Fitting an antibody to phosphoribosyl-ATP pyrophosphatase

The target is phosphoribosyl-ATP pyrophosphatase, a histidine biosynthesis enzyme, from Streptomyces coelicolor.

Target sequence: MSKKTFEELFTELQHKAANGDPATSRTAELVDKGVHAIGKKVVEEAAEVWMAAEYEGKDAAAEEISQLLYHVQVMMVARGISLDDVYAHL

Starting antibody Fv: VH: QVQLVQSGAEVKKPGASVKVSCKAFGYTSLFSIFHWVRQAPGQGLEWVGWISHLTGRPRYAQKFQGRVTMTRDTSISTAYMELSRLRSDDTAVYYCARSDLSQEPGVRSWGQGTMVTVSS VL: DIQMTQSPSSVSASVGDRVTIACQASQYINNRLNWYQQRPGKAPQLLIYAASNLHSGVPSRFSGSGSGTDFTLTINSLQPEDFATYYCQQHYLLPFTFGGGTKLEIK

The predicted pose of the binder on its target:
Amino acid sequence: MSKKTFEELFTELQHKAANGDPATSRTAELVDKGVHAIGKKVVEEAAEVWMAAEYEGKDAAAEEISQLLYHVQVMMVARGISLDDVYAHL
Amino acid sequence: QVQLVQSGAEVKKPGASVKVSCKAFGYTSLFSIFHWVRQAPGQGLEWVGWISHLTGRPRYAQKFQGRVTMTRDTSISTAYMELSRLRSDDTAVYYCARSDLSQEPGVRSWGQGTMVTVSS
Amino acid sequence: DIQMTQSPSSVSASVGDRVTIACQASQYINNRLNWYQQRPGKAPQLLIYAASNLHSGVPSRFSGSGSGTDFTLTINSLQPEDFATYYCQQHYLLPFTFGGGTKLEIK
Repeated sequence: MSKKTFEELFTELQHKAANGDPATSRTAELVDKGVHAIGKKVVEEAAEVWMAAEYEGKDAAAEEISQLLYHVQVMMVARGISLDDVYAHL
Repeated sequence: QVQLVQSGAEVKKPGASVKVSCKAFGYTSLFSIFHWVRQAPGQGLEWVGWISHLTGRPRYAQKFQGRVTMTRDTSISTAYMELSRLRSDDTAVYYCARSDLSQEPGVRSWGQGTMVTVSS
Repeated sequence: DIQMTQSPSSVSASVGDRVTIACQASQYINNRLNWYQQRPGKAPQLLIYAASNLHSGVPSRFSGSGSGTDFTLTINSLQPEDFATYYCQQHYLLPFTFGGGTKLEIK
């Protein structure tokens, strides 16, 4: 049972941002709202990661990490930042 | 130094609901976590749950799941706990308390408590 | 859930005595244990955090020790204001849980 990779998710989010209807696509909606709205979600999910890692189990923490990664990728799409742009600094 | 001030005592019938408020005065960080802890007369402390000030996402002890709702209003620095389908064994003092995710662990501020009496 | 067992449930002691209160967790909690003091008719107050660190303003006659599952609160040279109920609480894993309390009474 294969799960979506970080790279596959980014490709999907690029497509949704370019072709999606903000009225029906959460990714398109967030990109349309812009950096301020996306930034608030990133901070919220980072806090949920922290609380889950500190006080909950592995599955809860992994779920919150996946949500944080999603919103980080939405920010990358909103600002035109590619995976290679980020990888250059790793 | 944060002061927590709770709403006044309540007397309720079995089956009713109660909503207790807790207003924070002084500096409240985005990383504040508001806890609700109750204490039945002559008994120990029982954690009911908490709510993150930043995210508004609550967590409840299993015993209260399905009967408790915790919310908050960041614009007035106030947390709320609503407990439904009250029973006589819900009679207790309900405390709100505050910890901070970015500071050393532990509840640092406590409200004065709200007595909720459920008379059968 | 992590169960916290406190002993004794009550103790009678005199001013100047040394008192020791034990707290045992049903599973490993590292040092994620707090102690609270509750005077009659008052809200609880944080006494010790992370098993052994005194909260600001707490007198040095209080000390905490332990890690893993077994923890101890010690009060050296008991004072009149120390007659209260003491609770341990684990903050290792939700839901947070308290010990049953130890009521410290004047002899």

The site is mostly helical. It mixes the target's acidic E44, E45, E48, E54, E56 and E64 with nonpolar or aromatic V43, A47, W50, M51 and Y55, plus loop residue G57. Antibody residues are marked VH or VL, and numbering runs sequentially along each chain. All structures and binding changes described here are computational predictions, not laboratory observations.

Each variant is built on and compared with the template, the best design so far. Initially that is the starting antibody, which has no reliable placement on the target.

Problem: With no old contacts to go on, what follows from VH R57K, S99P and E104P plus VL N30S?

Solution: Predicted binding is essentially unchanged, and the template stays. The placement remains too uncertain to interpret.

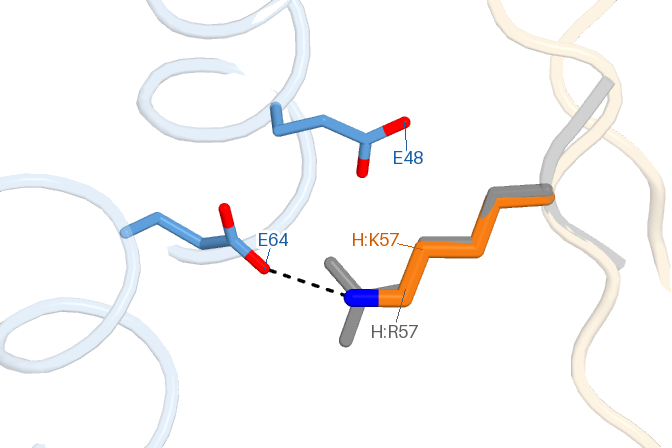
VH R57K, with the old side chain in gray, the new one in orange, and target E48 and E64 in blue. Only one of the repeated predictions is pictured each time, with dashes for its possible hydrogen bonds; the text follows the consensus of the predictions, so the two can differ.

Problem: What about VH W50F, R57Y and R59H with VL L94F, again without known contacts?

Solution: This variant is expected to be a weaker binder and is dropped. It has no trustworthy contacts, though losing arginines may be costly against an acidic target.

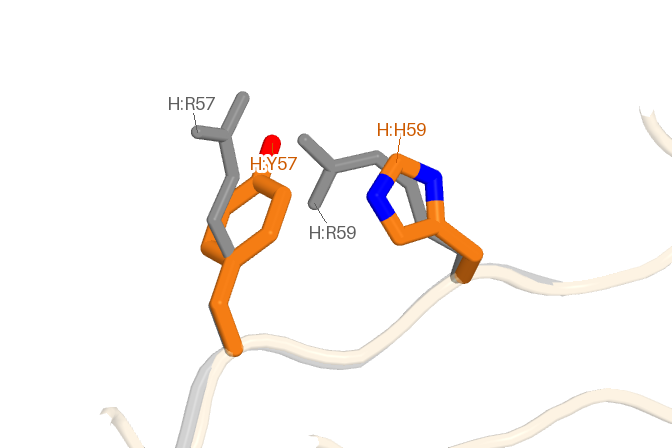
VH R57Y and R59H, with the old binder laid onto the new pose.

Problem: Still on the unplaced starting antibody, how do VH S102G and Q103G fare with VL H91D, all in the chains' third binding loops?

Solution: Predicted binding is improved, making this the template. The antibody now has a defined position: VH G102 grazes target W50, VL D91 grazes target Y55, and VH G103 makes no lasting contact. Such light contacts suggest that removing bulk or adding flexibility lets the loops settle, but no single replacement can be credited.

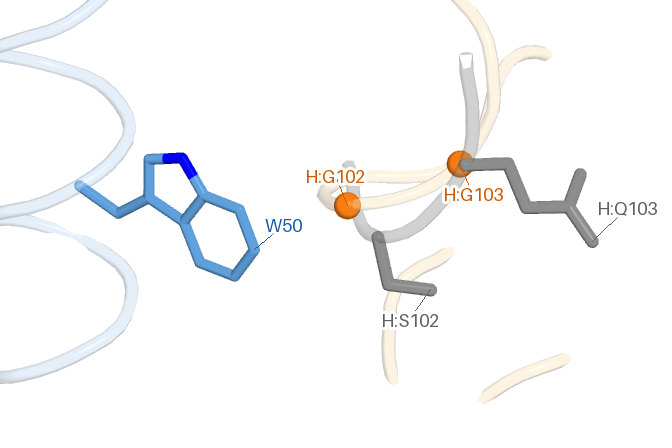
VH S102G and Q103G with target W50.

Problem: VH T55 rests against target E44 and E48 and hydrogen-bonds to E48, while VH H53 and VL N53 make no lasting contact. What do VH H53Y and T55S with VL N53S do?

Solution: They leave predicted binding about the same, so the template stands. VH S55 keeps the hydrogen bond but loses the packing, and the other replacements stay unengaged. The shared hydroxyl may make serine an adequate substitute. Contacts gained by VH W50 and R59 bring no evident benefit.

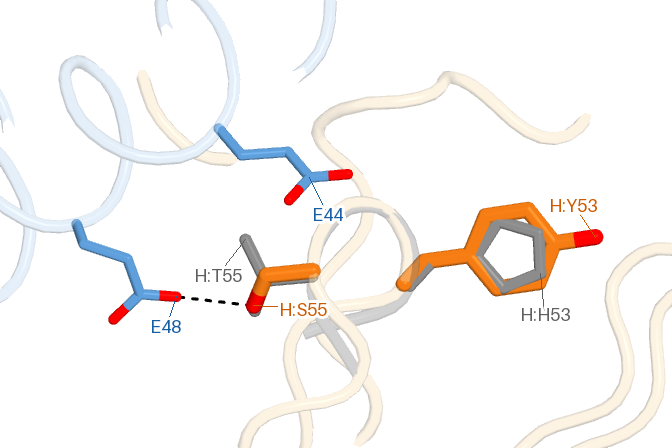
VH T55S and H53Y with target E44 and E48.

Problem: Suppose VH T55S and VL N53S come instead with VH S52A and VL N30D. VH S52 lies against target M51, and VL N30 has no regular partner. What happens?

Solution: Predicted binding is slightly improved, and all four replacements enter the template. VH A52 still meets target M51, and VH S55 keeps threonine's contacts. Elsewhere, VH W50 reaches target M51, VH R59 forms a salt bridge with target E64, and VL R32 hydrogen-bonds to the backbone of target E54. Alanine may suit the greasy methionine better than serine does, although its effect is not isolated.

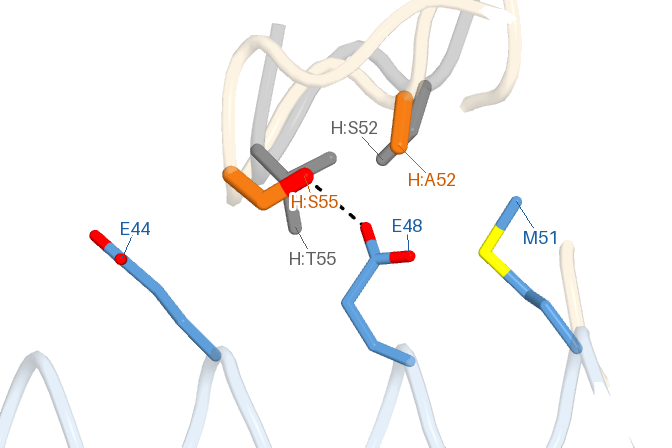
VH T55S and S52A with target E44, E48 and M51.

Problem: VH R57 forms salt bridges with target E45 and E64, leans on E48, and sits near the like-charged K41. VL R32 holds target E54 by a salt bridge and a hydrogen bond to its backbone. VL L94 touches target E56 and shares a backbone hydrogen bond with Y55. How does VH R57K do with VL R32W and L94A?

Solution: Predicted binding is greatly reduced, and the variant is discarded. Its placement becomes uncertain. Lysine keeps its predecessor's charge and alanine can keep a backbone bond, so suspicion falls on VL R32W, which cannot form a salt bridge.

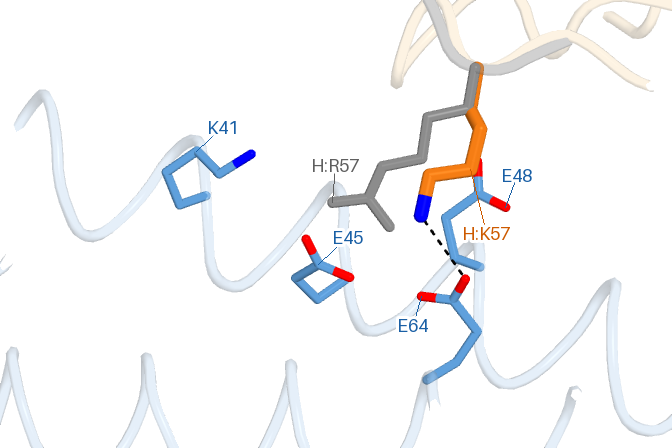
VH R57K with target K41, E45, E48 and E64.

Problem: VL L93 and L94 both touch target E56, while VH R57 pairs with target E45 and E64. What comes of VH R57F with VL L93R and L94Y?

Solution: The result is expected to be a far weaker binder, so the template stays. No dependable pose emerges. Phenylalanine cannot replace arginine's charge pairing, and the larger VL side chains may fit poorly.

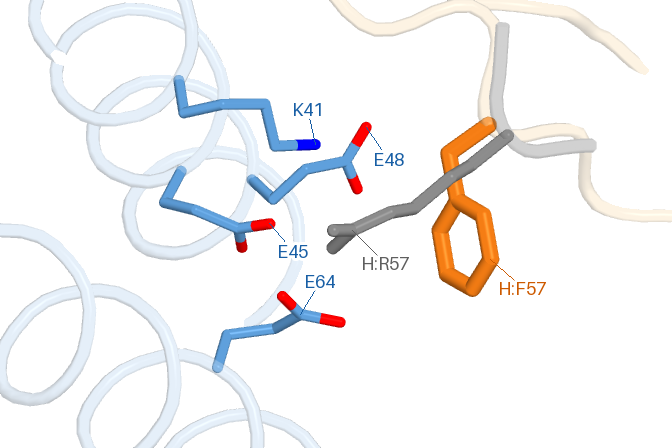
VH R57F with target K41, E45, E48 and E64.

Problem: VH F31 contacts target A47, VH L54 contacts target V43 and E44, and VL L93 contacts target E56. What is the effect of VH F31Y and L54K with VL L93W?

Solution: Predicted binding falls sharply, and nothing is kept. The antibody cannot be placed reliably. Added bulk or polarity at these nonpolar positions may disturb the fit, but the culprit is unclear.

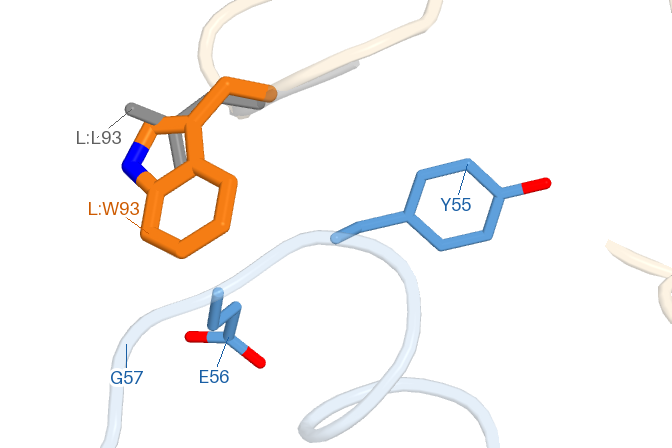
VL L93W with target Y55, E56 and G57.

Problem: VH L101 nestles among target A47, W50 and M51, VH S55 meets target E44 and E48, and VH R108 has no lasting contact. How about VH S55T, L101F and R108F?

Solution: Predicted binding is slightly reduced, leaving the template in place. The replaced positions keep the same contacts, but VH W50 loses target M51 and VH L54 loses target V43 and E44. The larger ring at VH 101 may nudge the neighbouring loop away.

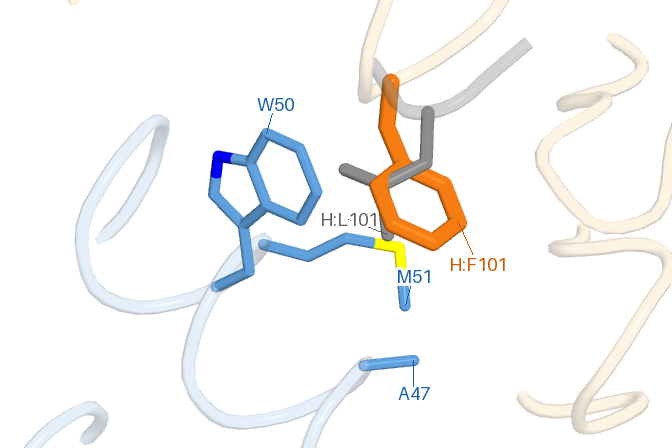
VH L101F with target A47, W50 and M51.

Problem: VH F31 and L101 cover the patch around target A47, while VH R57 and VL R32 pair with target glutamates. What do VH F31V, R57H and L101W with VL R32Y give?

Solution: A much weaker binder is predicted, and the template holds. Without a settled pose the cause is uncertain, but giving up both arginines' salt bridges is a plausible one. Tryptophan may also crowd the patch.

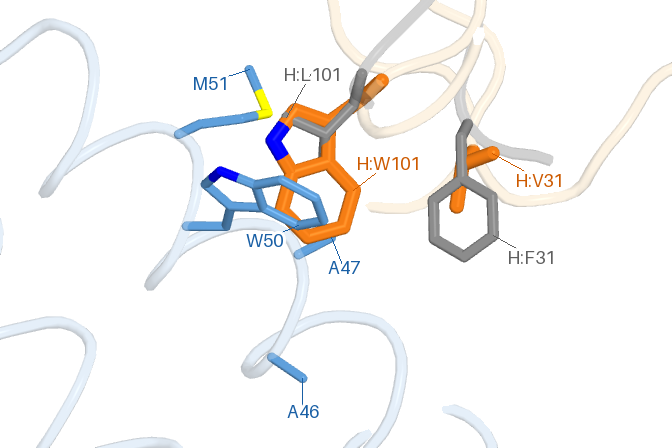
VH L101W and F31V with target A46, A47, W50 and M51.

Problem: VH S55 hydrogen-bonds to target E48, VH R57 pairs with target E45 and E64, VH G102 brushes target W50, and VL L94 meets target Y55 and E56. What about VH S55T, R57K and G102S with VL L94I?

Solution: Predicted binding is roughly unchanged, and the template is retained. VH K57 forms salt bridges with target E48 and E64, VH S102 sits more fully against target W50, and VH T55 and VL I94 preserve the old contacts. VH R59 loses its bridges to target E48 and E64, and VH L54 loses target V43. Lysine thus seems workable at VH 57, adding to the earlier suspicion of VL R32W.

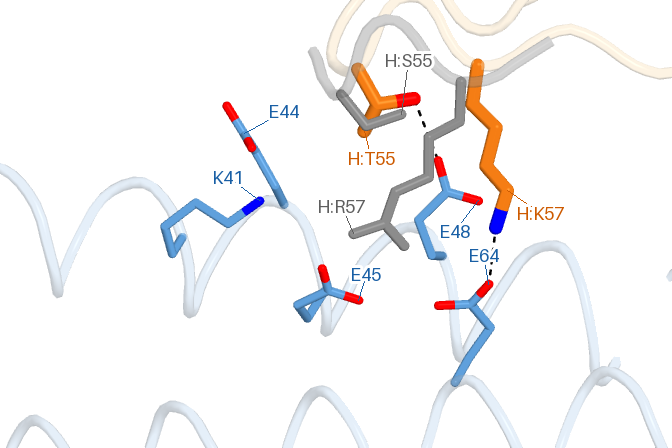
VH R57K and S55T with target K41, E44, E45, E48 and E64.

Problem: VH A52 touches target M51, VH L101 and G102 lie by target W50, and VH G103 has no steady partner. How do VH A52S, L101F, G102S and G103L fare?

Solution: Predicted binding is reduced, so none carries forward. VH S52 and F101 keep the old contacts, VH S102 presses on target W50, and VH L103 stays unengaged. However, VH W50 again loses target M51, and VH R59 its bridges to target E48 and E64. Extra bulk in the third VH loop may shift the interface.

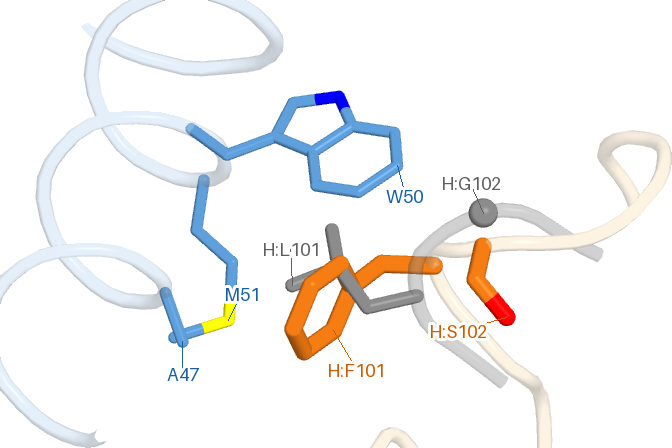
VH L101F and G102S with target A47, W50 and M51.

Problem: VH A52 touches target M51, VL Y92 skims target E54 and Y55, and VL L94 meets target Y55 and E56. What follows from VH A52F with VL Y92V and L94A?

Solution: This variant is expected to be a stronger binder and becomes the template. VH F52 spans target A47, E48 and M51. VL V92 still skims the same residues, and VL A94 keeps the backbone bond to target Y55 while releasing E56. VH F31 gains target W50 and VH W50 gains target E56, though VH L54, R59 and L101 each give up some contact. The new ring probably fills spare room against the helix, but the smaller VL residues may also contribute.

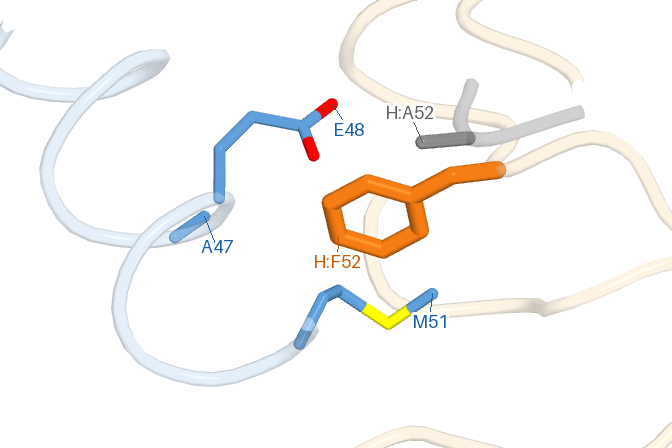
VH A52F with target A47, E48 and M51.

Problem: VH F52 covers target A47, E48 and M51, VH S55 bonds to target E48, VH G102 brushes target W50, and VL L93 touches target E56. What do VH F52K, S55N and G102S with VL L93H do?

Solution: Predicted binding is greatly reduced, and the template stays. VH K52 forms salt bridges with target E48 and E56, VH N55 keeps the hydrogen bond, VH S102 remains marginal, and VL H93 bonds to the backbone of target E56. However, VH W50 loses target M51, and VH R57 loses its bridge to target E45 and its packing against E48. The new polar contacts apparently cannot repay these losses and that of the ring.

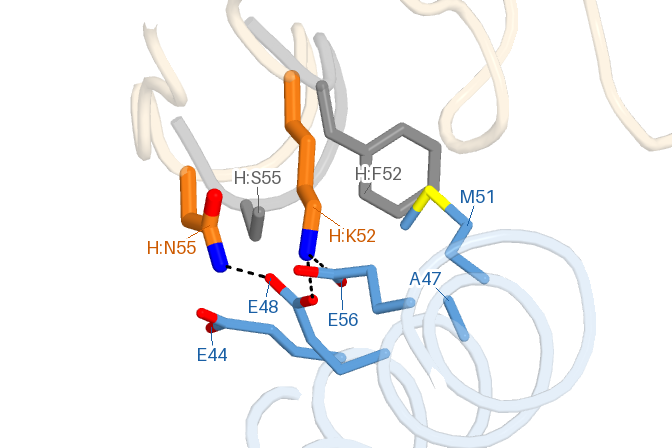
VH F52K and S55N with target E44, A47, E48, M51 and E56.

The best design overall carries VH S52F, T55S, S102G and Q103G with VL N30D, N53S, H91D, Y92V and L94A. Its predicted binding is far better than at the start, with moderate confidence in the modelled interface.

Final sequence: VH: QVQLVQSGAEVKKPGASVKVSCKAFGYTSLFSIFHWVRQAPGQGLEWVGWIFHLSGRPRYAQKFQGRVTMTRDTSISTAYMELSRLRSDDTAVYYCARSDLGGEPGVRSWGQGTMVTVSS VL: DIQMTQSPSSVSASVGDRVTIACQASQYIDNRLNWYQQRPGKAPQLLIYAASSLHSGVPSRFSGSGSGTDFTLTINSLQPEDFATYYCQQDVLAPFTFGGGTKLEIK

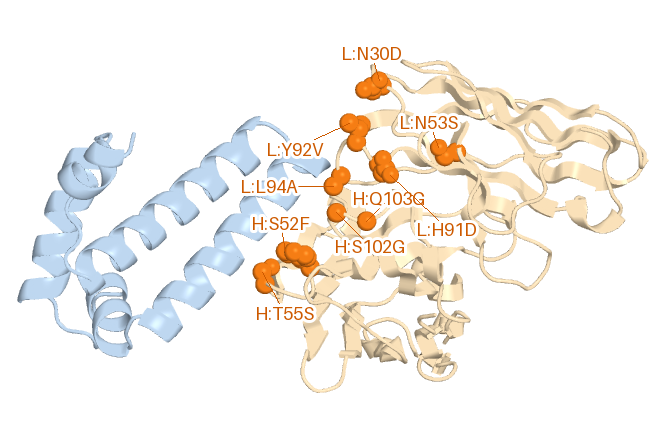
The final complex, with the target in pale blue, the binder in pale orange, and side chains that differ from the start as orange spheres.

Against this target, the predictions favor a nonpolar centre bordered by positive charge. VH F31, I33, W50, F52 and L101 cover the patch formed by target A47, W50, M51 and Y55, helped by VL F96. Around it, VH R57 pairs with target E45, E48 and E64, VH R59 with target E56, and VL R32 with target E54. Lysine appears acceptable at VH 57, and either serine or threonine at VH 55 supplies a hydrogen bond to target E48. VL 94 holds target Y55 through the backbone, so alanine can suffice.

The predictions also favor keeping the third VH loop slim, with leucine at 101 and glycines after it. They argue against uncharged rings at VH 57 or VL 32, replacing VL L93 with arginine, tryptophan or histidine, and trading the ring at VH 52 for a charge, though each warning rests on variants with several replacements.